Redesigning a minibinder against a bacterial ASCH domain-containing protein

The starting design is a 66-residue minibinder that rests its first and third helices against a bacterial ASCH domain-containing protein.

Starting design: QLYYPRISESQQEFNHRFFRLISYSGGKEIDDEVIARQRDEAARLFGEEFARNFVPIVRAFLEALR

Target: MSNKLYLANKFFHAICTGITVNTIRRGTRHIELGVDIIEPTQRTEKRGETAFVTRDNLKVDITHICYKKFHQLTLDDLVANGRPTTPQNFEADKAAFLAEMQEFYPDMTEEDDLTVIYFSYIEGGGLLPENQKSGGRDDA

On the binder's helix 1, Gln12, Asn15 and His16 hydrogen-bond to the target backbone between Ile15 and Gly18, while Arg20 and Tyr24 engage target Asp76. Helix 3 covers target Pro84. All structures and outcomes are computed rather than measured, reflecting how a prediction model rates each interface. Each round makes replacements in the current lead, initially the starting design. Residues belong to the binder unless marked as the target's.

1. What does Y3P+E9R+Y24R do? Tyr3, in the opening loop, contacts target Asp56 and Leu128. On helix 1, Glu9 grazes target Ser120 and Tyr121, and Tyr24 meets target Leu75 and Asp76. Prediction: The variant ranks about level with the current lead, which stays. Pro3 loses its contacts, while Arg9 and Arg24 form salt bridges with target Asp61 and Asp76, respectively. Gains and losses may cancel.

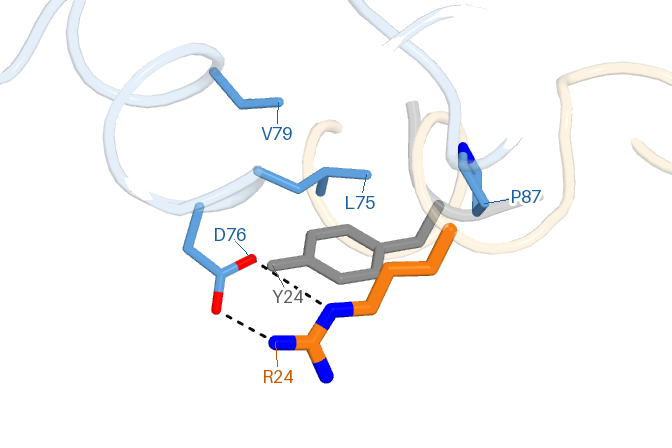
Y24R, with the old side chain gray, the new orange, and target Leu75, Asp76, Val79 and Pro87 blue. Throughout, dashed lines are the polar contacts of just the one model drawn; only those that persist from model to model count as bonds in the text.

2. How does L2R+R6F+H16Y fare? In the opening loop, Leu2 brushes target residues 127–129 and Arg6 has no steady partner. His16 hydrogen-bonds to target Gly18 and lies against target Val21. Prediction: It scores far below the current lead. No reliable pose emerges, though tyrosine may be too large for the histidine's site.

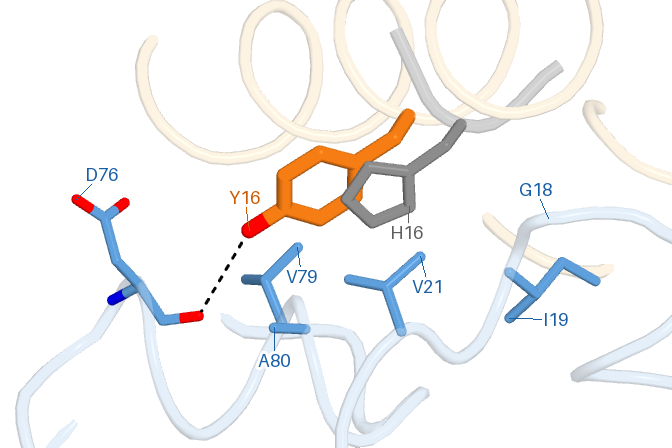
H16Y beside target Gly18, Ile19, Val21 and Ala80.

3. What about H16S+Y24F, at two residues that hydrogen-bond to target Gly18 and Asp76, respectively? Prediction: The pair is predicted to be severely damaging. The binder's placement becomes uncertain. Serine has less reach and phenylalanine lacks a hydroxyl, so either bond could be lost.

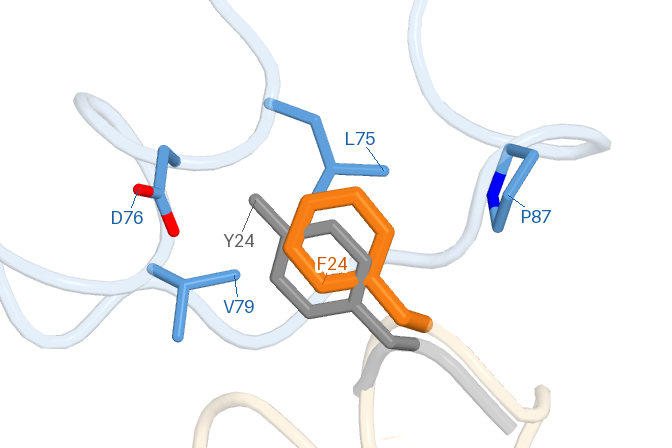
Y24F near target Leu75, Asp76, Val79 and Pro87.

4. Where does Y4W+R6Y+S23E rank? Tyr4 skims target Gly126 and Leu127, and Arg6 is free. Ser23 touches target Val79 and hydrogen-bonds to the backbone of target Thr85. Prediction: It ranks much lower, without a dependable pose. A longer, charged glutamate may fit poorly at the serine's site, but its effect is not isolated.

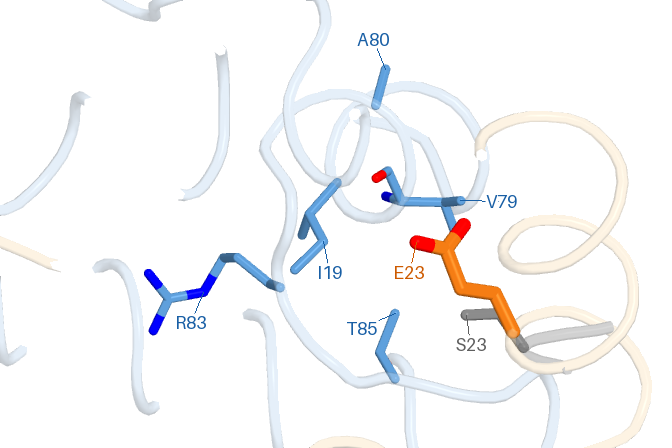
S23E overlaid on the earlier pose, near target Val79, Arg83 and Thr85.

5. What follows from R6L+L65V? Arg6 has no lasting contact, while Leu65 on helix 3 rests on target Pro84 and Thr85. Prediction: A weaker binder is expected. The model cannot place it confidently; valine may be too short to cover that loop.

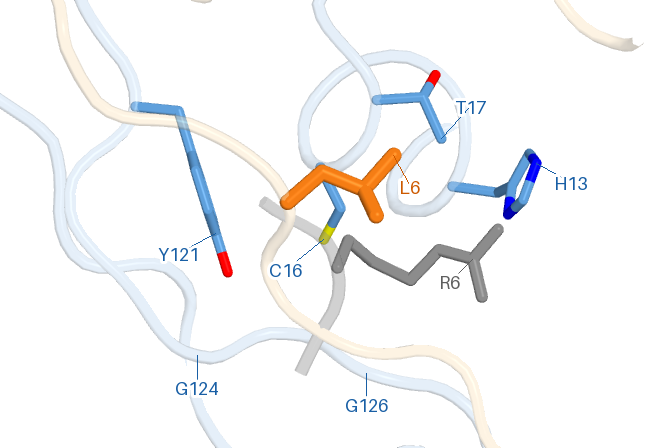
R6L with target His13, Cys16, Thr17 and Tyr121.

6. How does Y4F+Y24N compare? Tyr4 lightly touches target Gly126 and Leu127, and Tyr24 bridges target Leu75 and Asp76. Prediction: This variant scores far below the current lead. Its pose is unresolved, but asparagine plausibly lacks the ring's reach and packing surface.

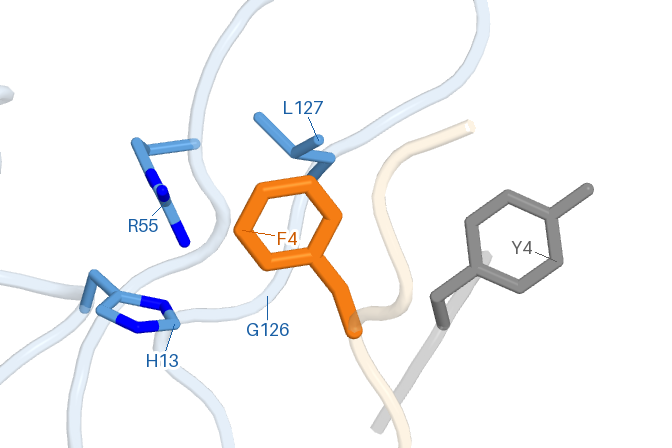
Y4F overlaid on the earlier pose, near target His13, Arg55, Gly126 and Leu127.

7. What happens with Q1I+L2M+G26L? These loop residues sit at the fringe, Gln1 and Leu2 by target Pro129 and Gly26 by target Thr86. Prediction: The set is predicted to be highly damaging, and no trustworthy pose results. Such faint contacts do not explain this, although the loop may need glycine's flexibility.

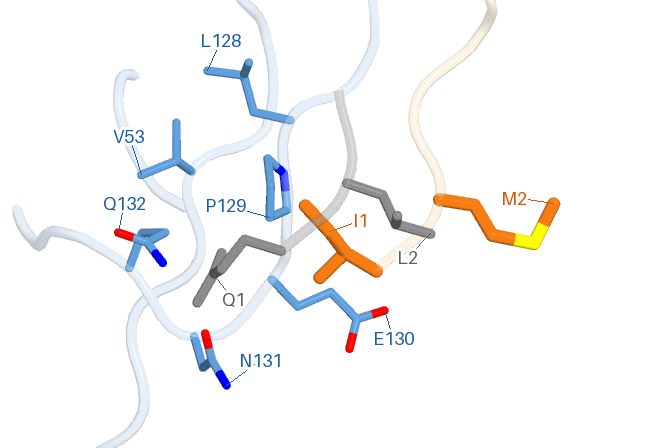
Q1I+L2M overlaid on the earlier pose, near target Leu128, Pro129 and Glu130.

8. What does Y3W+Y4H+I57Y bring? Tyr3 hydrogen-bonds to target Asp56, Tyr4 grazes target Gly126, and Ile57 on helix 3 leans on target Thr17. Prediction: The design ranks far lower. Its position is uncertain; a bulky ring at 57 might crowd target Thr17, though the loop replacements could also contribute.

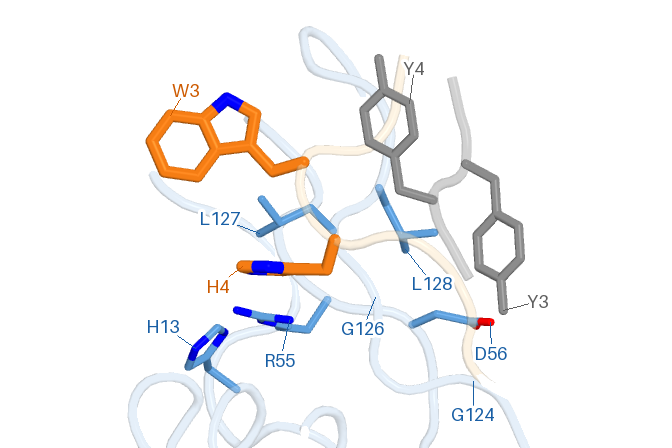
Y3W+Y4H overlaid on the earlier pose, near target His13, Asp56 and Leu128.

9. How does E9R+Y24H fare? Glu9 hardly reaches target Ser120 and Tyr121, while Tyr24 covers target Leu75 and hydrogen-bonds to target Asp76. Prediction: It ranks higher and becomes the current lead. Arg9 gains a salt bridge to target Asp61 and a hydrogen bond to target Ser120, His24 keeps both of tyrosine's roles, and Arg6 now pairs with target Glu123. Round 1 also contains E9R, so any benefit from the new charge pair apparently depends on the accompanying replacements.

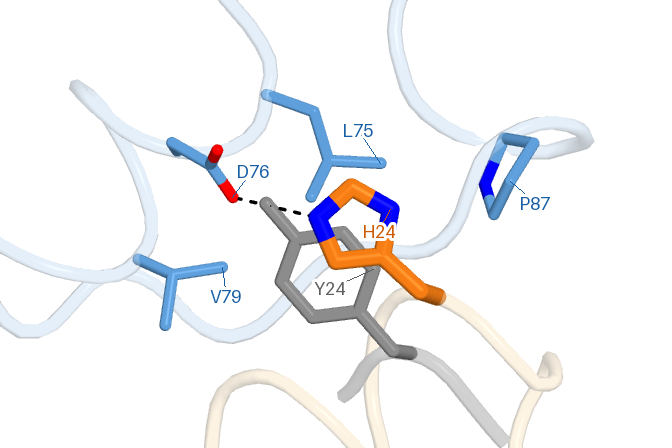
Y24H beside target Leu75, Asp76, Val79 and Pro87.

10. What about L2T+R6K? Leu2 brushes target Leu127, and Arg6 forms a salt bridge with target Glu123. Prediction: The pair is predicted to be advantageous and is carried forward. Lys6 retains the bridge and Thr2 remains peripheral, so the contacts leave the gain unexplained.

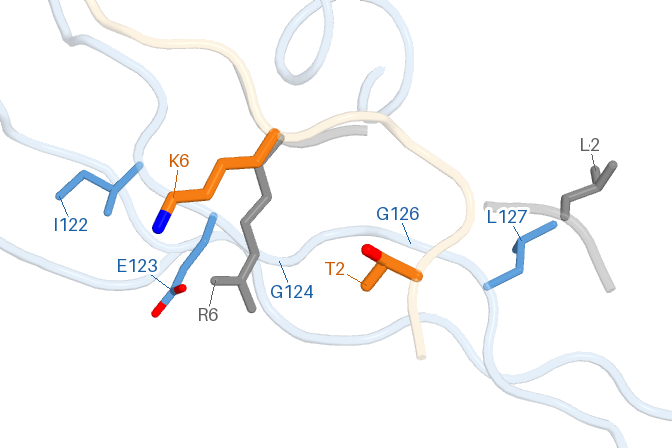
L2T+R6K near target Glu123, Gly126 and Leu127.

11. Where does Y4F+S8D+F19I land? Tyr4 now lies against target His13, Cys16, Gly125 and Gly126 and hydrogen-bonds to target Arg55. Ser8 has no stable partner, and Phe19 on helix 1 meets target Ile19. Prediction: It scores above the current lead and replaces it. Phe4 keeps the packing without the hydrogen bond, and the binder's Ile19 makes only glancing contact. Asp8, still unpartnered, might stabilize the start of helix 1. Y4F's presence here points toward Y24N as the problem in round 6.

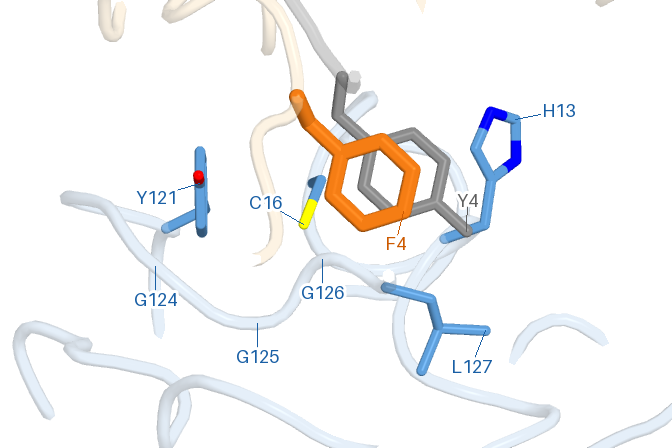
Y4F among target His13, Cys16, Gly125 and Gly126.

12. What does F4W+R20Q+G26K do? Phe4 occupies the patch around target His13 and Cys16, Arg20 pairs with target Asp76, and Gly26 skims target Thr86 and Gln88. Prediction: A much weaker binder is expected. Trp4 touches target His13 and Thr17 but leaves the rest of the patch, and neutral Gln20 loses the salt bridge. These losses probably outweigh Lys26's closer contact with target Thr86 and Gln88.

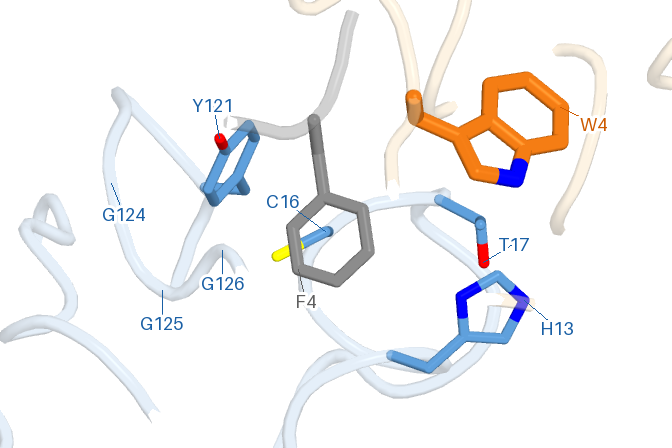
F4W with target His13, Cys16, Thr17 and Gly126.

13. How does P5M+S23A+L65I compare? Pro5 lacks a steady contact, Ser23 hydrogen-bonds to target Thr85, and Leu65 spans target Pro84 to Thr86. Prediction: It ranks far lower. Ala23 trades the hydrogen bond for contact with target Val79, Ile65 loses target Thr85, and Met5 just reaches target Cys16. The missing hydroxyl or a loosened opening loop may be responsible.

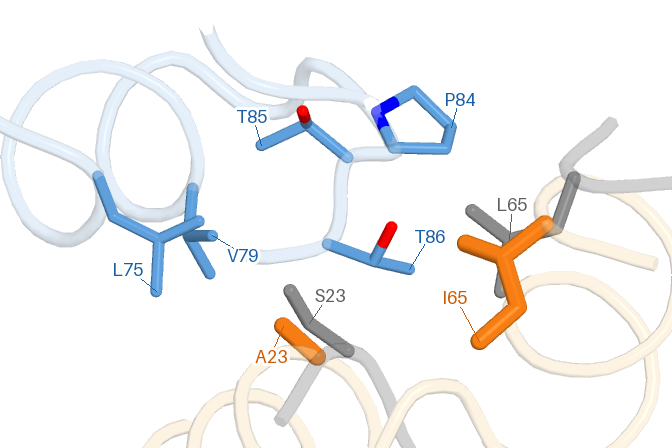
S23A+L65I near target Val79, Pro84, Thr85 and Thr86.

14. What comes of Y3P+F61Y+L65I? Tyr3 now only grazes target Gly126 and Leu127. On helix 3, Phe61 rests on target Pro84 and Leu65 on target Pro84 to Thr86. Prediction: This is expected to be a stronger binder and becomes the current lead. Tyr61 and Ile65 keep those partners, Pro3 has none, and Arg9 loses its bond to target Ser120. The contacts offer no clear reason for the gain, but L65I now looks an unlikely sole cause of round 13's drop.

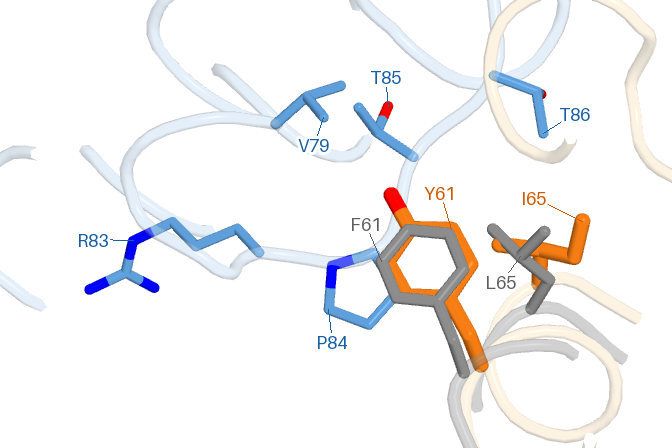
F61Y+L65I beside target Pro84, Thr85 and Thr86.

15. What about Q12P+N15S+K28V? Gln12 and Asn15 hydrogen-bond to the target backbone at Tyr121 and Thr17, respectively, and loop residue Lys28 brushes target Gln88. Prediction: The combination is predicted to be very damaging, with no reliable placement. Proline probably distorts helix 1, and serine may fall short of asparagine's partner.

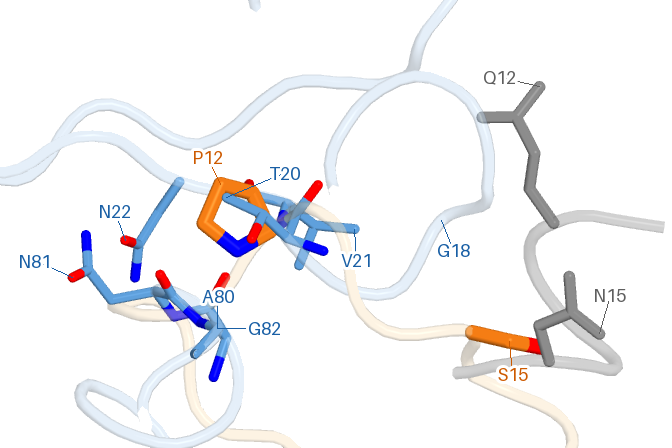
Q12P+N15S overlaid on the earlier pose, near target Gly18, Thr20 and Val21.

16. How does H16K+Y61F fare? His16 hydrogen-bonds to the backbone of target Gly18 and Ile19 amid target Val21, Val79 and Ala80. Tyr61 covers target Pro84. Prediction: It scores far below the current lead. Lys16 keeps only target Val21, while Phe61 touches target Val79 and Pro84. Since earlier leads carry Phe61, losing histidine's compact, hydrogen-bonding ring is the likelier cause.

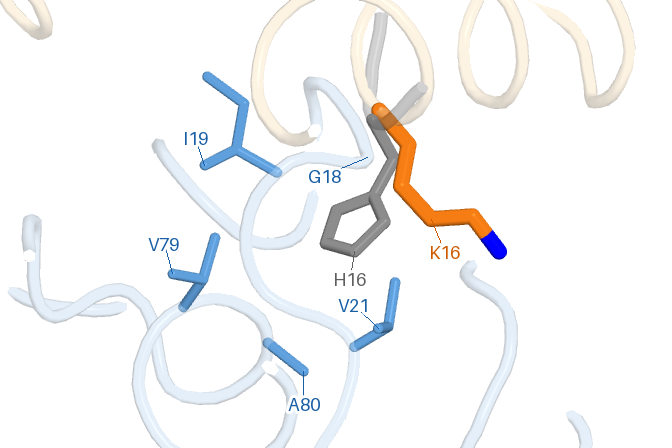
H16K among target Gly18, Ile19, Val21, Val79 and Ala80.

17. What does H24Y+I65Y do? His24 contacts target Leu75 and Asp76, and Ile65 lies along target Pro84 to Thr86. Prediction: The variant ranks much lower. Tyr24 keeps both partners and adds target Pro87, while Tyr65 swaps packing against target Thr85 for a backbone hydrogen bond. These contacts do not readily explain the drop, though tyrosine may be too bulky at 65.

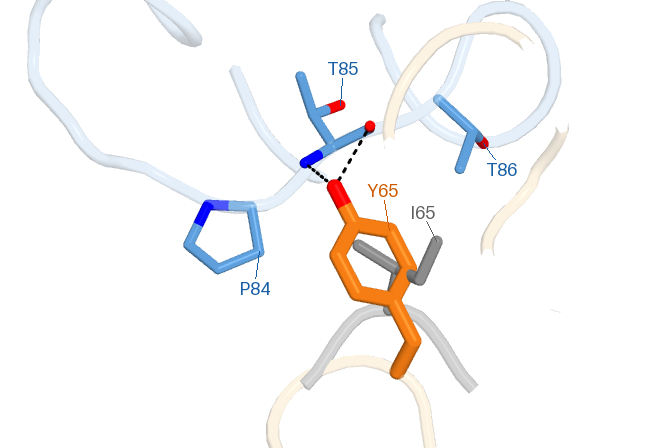
I65Y beside target Pro84, Thr85 and Thr86.

The best design comes from round 14 and ranks far higher than the start, with a confidently predicted interface. It carries L2T+Y3P+Y4F+R6K+S8D+E9R+F19I+Y24H+F61Y+L65I.

Final design: QTPFPKIDRSQQEFNHRFIRLISHSGGKEIDDEVIARQRDEAARLFGEEFARNFVPIVRAYLEAIR

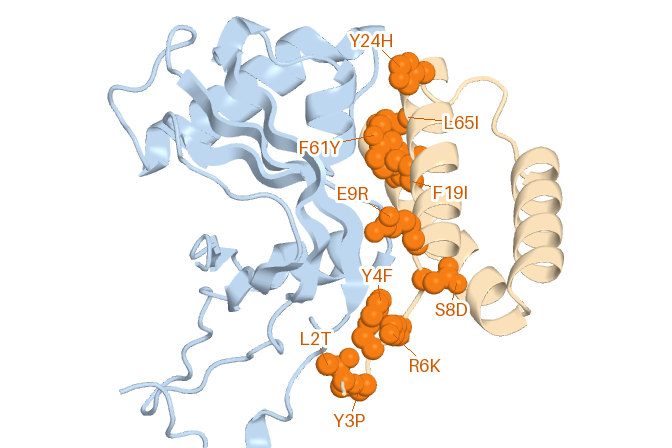
The final complex, with the target pale blue, the binder pale orange and side chains that differ from the start as orange spheres.

What does this target want from a binder? The predictions favor a helix whose polar side chains meet the target backbone: Gln12, Asn15, His16 and a small Ser23. They favor positive charges at 9 and 20, facing target Asp61 and Asp76, and a hydrogen-bonding ring at 24, preferably histidine. Packing comes from Phe4 and Ile7 around target Cys16, Ile57 on target Thr17 and Ile19, and Tyr61, Ala64 and Ile65 around target Pro84.

Because replacements come in groups, what to avoid is an inference. The predictions disfavor variants that replace His16, Ser23 or Gly26, remove the charge at 20, or put proline in helix 1. The same holds for tryptophan or histidine at 4, phenylalanine or asparagine at 24, tyrosine at 57, and valine or tyrosine at 65.